Researcher: The target is a bacterial clan AA aspartic protease: MMEGVVNARLEPVITVSLLGSAGQTEEVDAVVDTGFNGFLTLPPMLVADLGLPVVGDGKAVLADGSEAVFDLYSVTVLWDGQPRAVETGAVGGDPLVGMALMEGHDLSIQVRDGGRVLIQAGE

The starting binder is an antibody Fv, numbered sequentially along each chain: VH: QVQLVQSGAEVKKPGASVKVSCKASGYDFAERIMHWVRQAPGQGLEWMGRILPLFGITKYAPRLQDRVTMTRDTSTSTVYMELSSLRSEDTAVYYCARLRLLQITGGDVWGQGTTVTVSS VL: DVVMTQSPLSLPVTLGQPASISCKSSQSVVDDDGTNFLNWFQQRPGQSPRRLIYKASERVSGVPDRFSGSGSGTDFTLKISRVEAEDVGVYYCMQHMHSPPTFGQGTRLEIK

The predicted pose of the binder on its target:
Amino acid sequence: MMEGVVNARLEPVITVSLLGSAGQTEEVDAVVDTGFNGFLTLPPMLVADLGLPVVGDGKAVLADGSEAVFDLYSVTVLWDGQPRAVETGAVGGDPLVGMALMEGHDLSIQVRDGGRVLIQAGE
Amino acid sequence: QVQLVQSGAEVKKPGASVKVSCKASGYDFAERIMHWVRQAPGQGLEWMGRILPLFGITKYAPRLQDRVTMTRDTSTSTVYMELSSLRSEDTAVYYCARLRLLQITGGDVWGQGTTVTVSS
Amino acid sequence: DVVMTQSPLSLPVTLGQPASISCKSSQSVVDDDGTNFLNWFQQRPGQSPRRLIYKASERVSGVPDRFSGSGSGTDFTLKISRVEAEDVGVYYCMQHMHSPPTFGQGTRLEIK
Repeated sequence: MMEGVVNARLEPVITVSLLGSAGQTEEVDAVVDTGFNGFLTLPPMLVADLGLPVVGDGKAVLADGSEAVFDLYSVTVLWDGQPRAVETGAVGGDPLVGMALMEGHDLSIQVRDGGRVLIQAGE
Repeated sequence: QVQLVQSGAEVKKPGASVKVSCKASGYDFAERIMHWVRQAPGQGLEWMGRILPLFGITKYAPRLQDRVTMTRDTSTSTVYMELSSLRSEDTAVYYCARLRLLQITGGDVWGQGTTVTVSS
Repeated sequence: DVVMTQSPLSLPVTLGQPASISCKSSQSVVDDDGTNFLNWFQQRPGQSPRRLIYKASERVSGVPDRFSGSGSGTDFTLKISRVEAEDVGVYYCMQHMHSPPTFGQGTRLEIK
């Protein structure tokens, strides 16, 4: 079971610990985002600080019809008592936890400033 | 109900070592980074280092790295900070603290502090 | 290490009046995305420190709205719009963009 809190901006936040490939460590608050289907996003500075390896790329077609190529990185997240290697993008702003990382868990949010966030393994 | 309870005050002579404990409760101890911060009398705060208990991975302030050691015992949810070769300027209150560097919520938690006095 | 310099070091204030505390860093603490890795802590007499402000301007949940932070890069300010008796204590800025994290020397706020 993982716990978090809703902040004054009504964002559901959990704290996660992250490991890089050479033993770098960081602890971050991440916004739980049910509209994000991936695992995780991290700001580019943190991706660099953790020394995360590129493990793939992706392509998107932009509004003008051109293609963008972006890198995917590997990071280890301490998730529900276990280290998990997941893919992350390097995206500015607050870190996001997505639906893929929460797969198999129940999410409960008391939507108010200081409300509880609970993430529990499902049945 | 996160709580950090530290060991009691210590009086030491120059050249000795001190080991301060911090017992944690109310959260996922092994998975969360613990920081140590000290405060000399009438002075500001100084970050000393941090430990991730699950793997015992540490990072120390460069100016202390040759004298500080941080360890943990996951079975008792306790972290330890040991400072060797003590000098009078190491007289301070030593805090363990749950701090988050990329914080977007409230709620750092600090231990009550441990006074270490180094005197001849 | 990044040096954090606070001004003033002692700040006597009349109850109900505004207070302003300056913090300057020896290196920029803003990243390429415009995020400032700058925090403000309050330490009331006999208590452990508590965080008031993160990202230079964001209040920690439960901190009164009379506290506000501003600034970017190297120059930062903490303001209290109306000082109350409970605000007595020492205020520290802290940067965490550069390792090691470093604190300012503190500003002692007192009611005169």

How does it sit?

Modeller: The structures and binding outcomes here are all computed, not measured. Heavy CDR-H1 and CDR-H3 lie along the target strand from T25 to D29, which is rich in acidic residues, while CDR-H2 covers the target's hydrophobic L19 and L78. The light chain adds salt bridges to target R9 and D94.

Researcher: Heavy I33 rests against target T25, E26 and E27, and heavy L54 against L78. Would heavy I33G/L54F raise or lower binding?

Modeller: Lower it sharply, the prediction says. No reliable pose emerges. Glycine removes a packing side chain and may loosen the loop, but this mutant alone cannot separate the mutations.

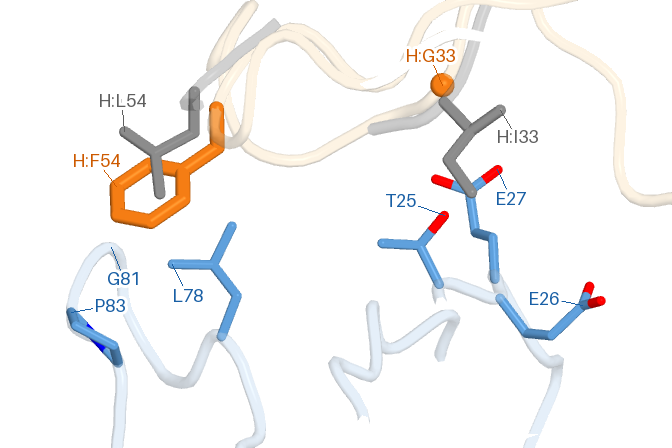
Heavy I33G/L54F near target T25, E27 and L78, with old side chains gray, new ones orange and target residues blue. The close-ups each come from a single predicted structure, whose polar contacts are dashed; some don't hold up in repeat predictions, and the text doesn't count them.

Researcher: Heavy I33K puts a positive charge where isoleucine meets target E26 and E27. Keep it or drop it?

Modeller: Drop it; predicted binding suffers badly, and the pose is uncertain. Despite its acidic neighbours, this position probably needs nonpolar packing more than charge.

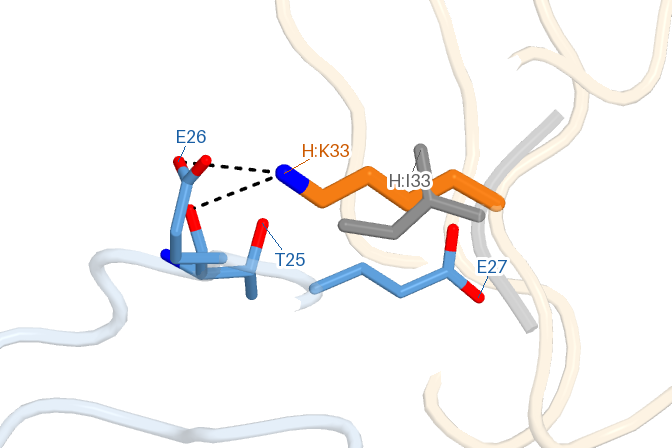
Heavy I33K beside target T25, E26 and E27.

Researcher: How does heavy L54F alone, replacing the leucine against target L78, alter the interaction?

Modeller: The modelled interaction is enhanced, making this the best design so far. The ring reaches target P83 as well as L78, probably burying more hydrophobic surface. That points to glycine as the problem in the earlier pair.

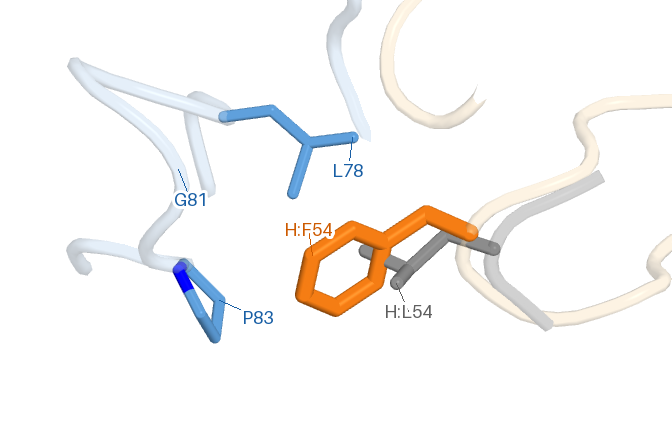
Heavy L54F beside target L78, G81 and P83.

Researcher: Heavy I33 now contacts only target E26 and E27. Which way does binding move with I33F?

Modeller: Upward in the prediction, so it is carried forward. Phenylalanine spans target T25 through E27 and keeps the backbone hydrogen bond to E27. Broader packing seems to outweigh the loss of heavy R50's salt bridge to target E26.

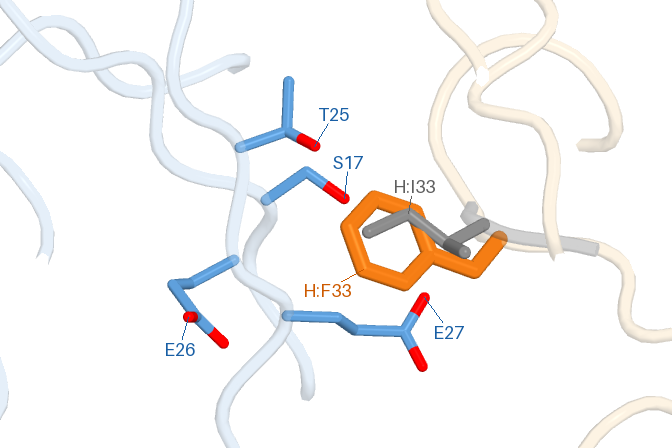
Heavy I33F beside target S17, T25, E26 and E27.

Researcher: Heavy R50, in CDR-H2, still hydrogen-bonds to the backbone of target T25. Would R50T raise or lower binding?

Modeller: A steep drop is expected, with no dependable pose to inspect. Threonine is presumably too short to reach that backbone.

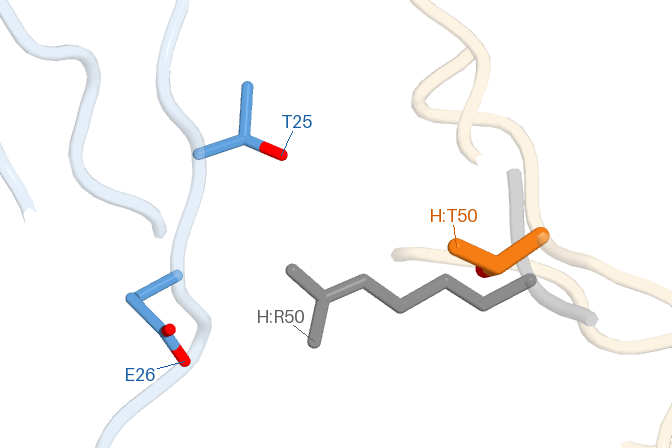
Heavy R50T beside target T25 and E26.

Researcher: Heavy R100, in CDR-H3, now only grazes target T15, E27 and D29. Would you keep R100V?

Modeller: Keep it; computed binding improves. Valine nestles against those residues and V28, while heavy R32 takes over from heavy R98 in pairing with target E27. A compact side chain apparently fits better than a long, charged one.

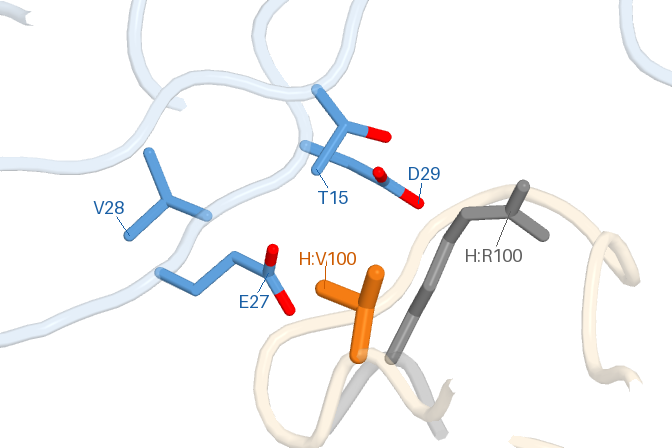
Heavy R100V beside target T15, E27, V28 and D29.

Researcher: How does heavy V100L, enlarging that valine against target T15 and E27 through D29, alter the interaction?

Modeller: It is predicted to diminish, so valine stays. Leucine touches the same residues, but heavy I104 loses its packing with target V13 and D94, suggesting that the extra bulk shifts the loop.

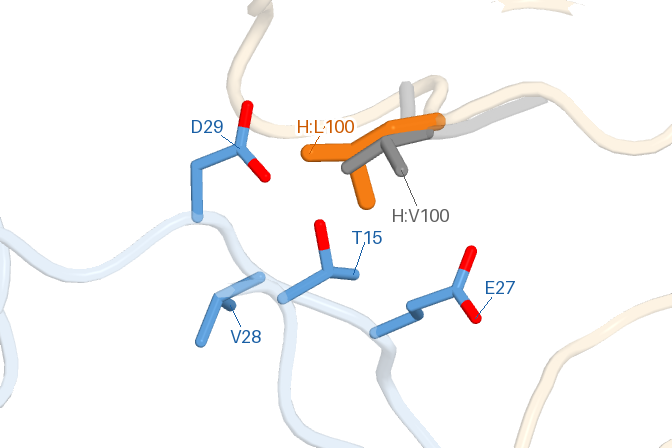
Heavy V100L beside target T15, E27, V28 and D29.

Researcher: Heavy F54 covers target L78 and P83. In which direction does F54K take binding?

Modeller: Far downward, as modelled. Lysine retains target L78 and hydrogen-bonds to the G81 backbone, but misses P83, and heavy E31 loses its own bond to G81. A charged chain seems a poor substitute on this hydrophobic patch.

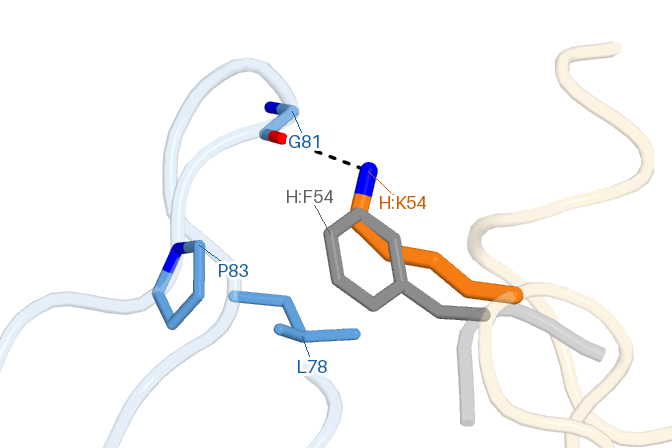
Heavy F54K beside target L78, G81 and P83.

Researcher: Would heavy F54I, staying hydrophobic over target L78 and P83, raise or lower binding?

Modeller: Lower it, by the prediction. Isoleucine scarcely reaches target L78, so size and shape probably matter along with hydrophobicity. Phenylalanine stays.

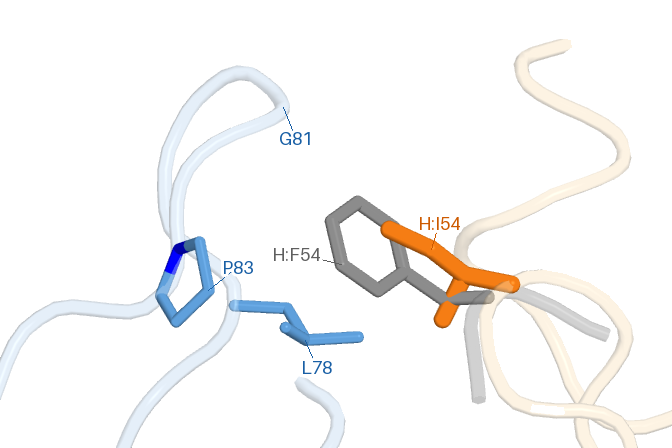
Heavy F54I beside target L78, G81 and P83.

Researcher: Heavy F33 lies across target T25 through E27. Keep or drop the reversion F33I?

Modeller: Drop it; expected binding suffers. Isoleucine gives up target T25, supporting the idea that the ring's reach matters.

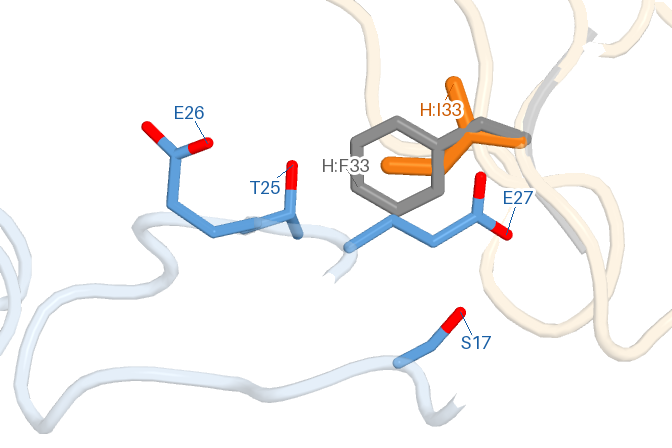
Heavy F33I beside target S17, T25, E26 and E27.

Researcher: And heavy F33Y, adding a hydroxyl to the ring on that same stretch: what happens to the interaction?

Modeller: It is greatly diminished in the model. Tyrosine keeps the packing and adds hydrogen bonds to target T25 and E26, so the contacts don't explain it. Stripping water from the hydroxyl may cost more than those bonds repay.

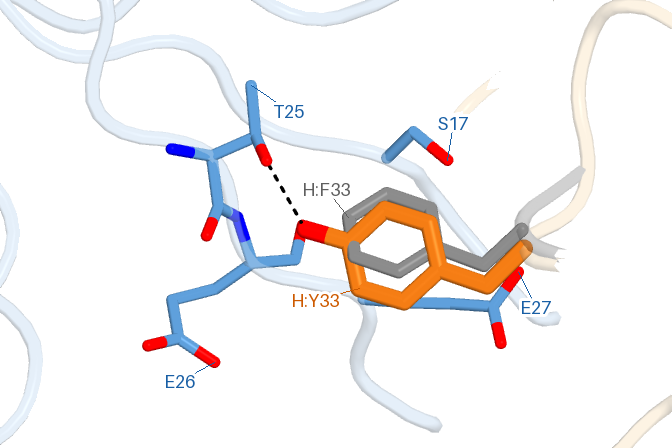
Heavy F33Y beside target S17, T25, E26 and E27.

Researcher: Heavy D28, in CDR-H1, just brushes target M1, and heavy Q103, in CDR-H3, skims D29. Which way does D28N/Q103T move binding?

Modeller: Upward, as computed, and both join the best design so far. Heavy N28 hydrogen-bonds to the backbone of target M1, and heavy T103 to target D29. Either mutation could be responsible, or both.

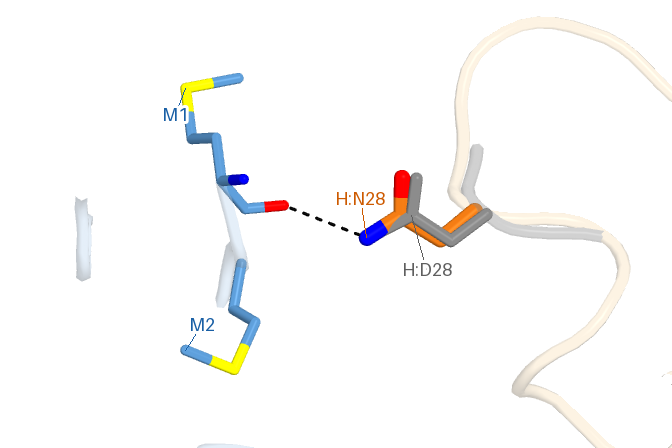
Heavy D28N beside target M1 and M2.

Researcher: Heavy I57, in CDR-H2, leans on target T25. Would I57L raise or lower binding?

Modeller: Neither; predicted binding is about the same, and isoleucine stays. Leucine makes the same contact, which apparently tolerates either shape.

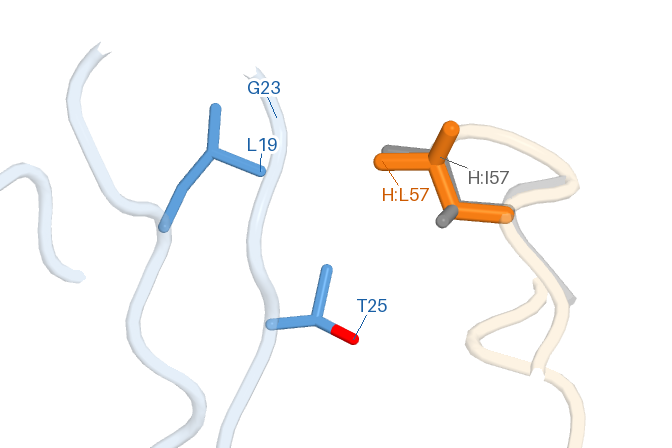
Heavy I57L beside target L19, G23 and T25.

Researcher: Heavy F33 packs along the target strand and bonds to E27 through its backbone, while heavy L52 touches target S17, T25 and L78. Would you keep F33P/L52I?

Modeller: Drop it; modelled binding suffers heavily. Proline keeps only packing with target E27, isoleucine only with T25, and neighbouring CDR-H1 bonds disappear. Proline lacks a backbone NH and may distort the loop, though its share of the damage isn't isolated.

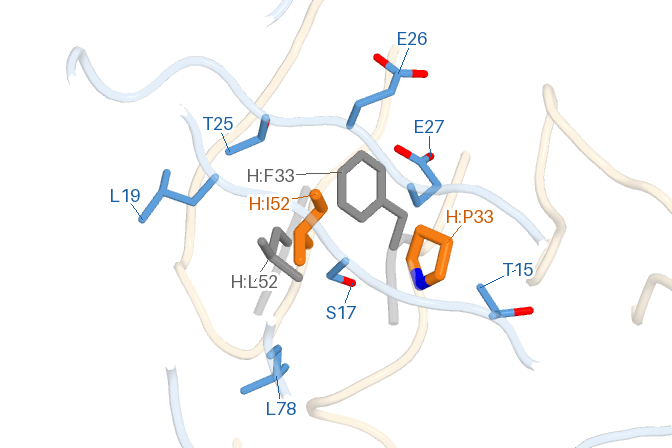
Heavy F33P/L52I beside target S17, T25, E26, E27 and L78.

Researcher: Light D33, in CDR-L1, hydrogen-bonds to the backbone of target G93, and light E58, in CDR-L2, pairs with target R9. How does light D33L/E58W alter the interaction?

Modeller: It leaves the predicted interaction essentially unaltered, so neither is adopted. Leucine rests on target G92 and tryptophan on R9. Packing may compensate for the lost polar bonds, or the mutations may offset each other.

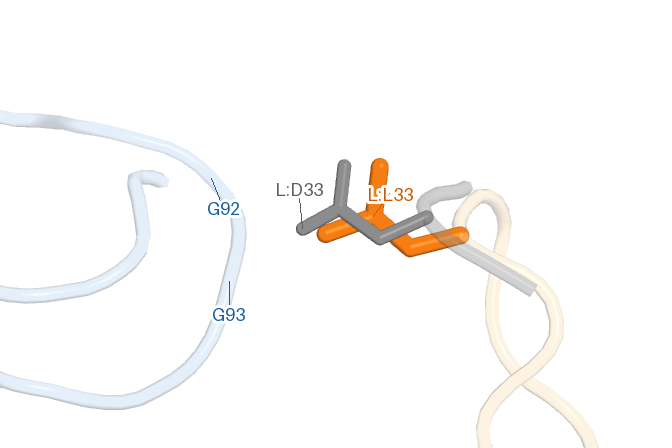
Light D33L beside target G92 and G93.

Researcher: Heavy N28 bonds to the backbone of target M1. Does N28T move binding in either direction?

Modeller: No clear change is expected, and asparagine stays. Threonine loses the bond and hardly meets target M1. The earlier paired gain may therefore owe more to heavy T103, or to removing the aspartate's charge, than to that bond.

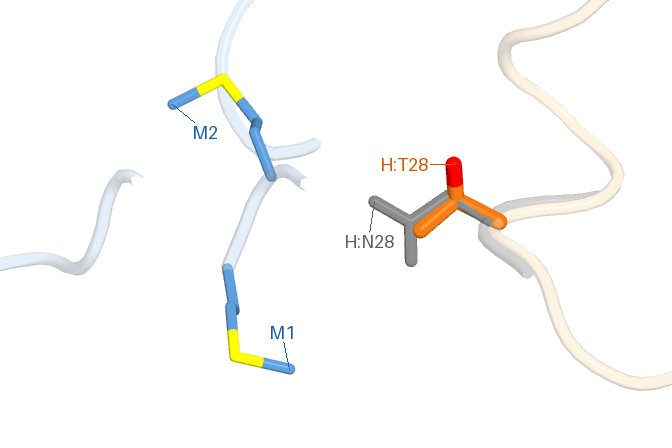
Heavy N28T beside target M1 and M2.

Researcher: Which design comes out best overall?

Modeller: The one carrying heavy D28N/I33F/L54F/R100V/Q103T, predicted to bind far better than the start, with a confidently modelled interface: VH: QVQLVQSGAEVKKPGASVKVSCKASGYNFAERFMHWVRQAPGQGLEWMGRILPFFGITKYAPRLQDRVTMTRDTSTSTVYMELSSLRSEDTAVYYCARLVLLTITGGDVWGQGTTVTVSS VL: DVVMTQSPLSLPVTLGQPASISCKSSQSVVDDDGTNFLNWFQQRPGQSPRRLIYKASERVSGVPDRFSGSGSGTDFTLKISRVEAEDVGVYYCMQHMHSPPTFGQGTRLEIK

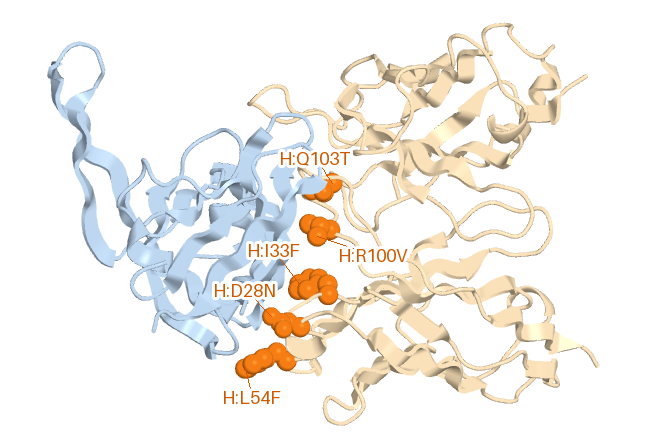
The final complex, with the target pale blue, the binder pale orange and side chains that differ from the start as orange spheres.

Researcher: What does this target want from a binder?

Modeller: The predictions favor closely fitted nonpolar side chains: phenylalanine at heavy 33 across target T25 through E27, phenylalanine at heavy 54 over L78 and P83, and compact valine at heavy 100 beside T15 and V28. They also favor keeping heavy R50 on the backbone of target T25. In the best design, heavy 102 through 105 surround target D29 with hydrogen bonds, although their individual worth is untested. Heavy 28 and 57 and the light 33 and 58 pair appear more forgiving.

They argue against lysine, tyrosine or a return to isoleucine at heavy 33, and probably glycine or proline there too. They also disfavor lysine or smaller aliphatic residues at heavy 54, threonine at heavy 50, and longer side chains at heavy 100. An acidic surface is not reason enough to add positive charge, and extra hydrogen bonds do not guarantee better predicted binding.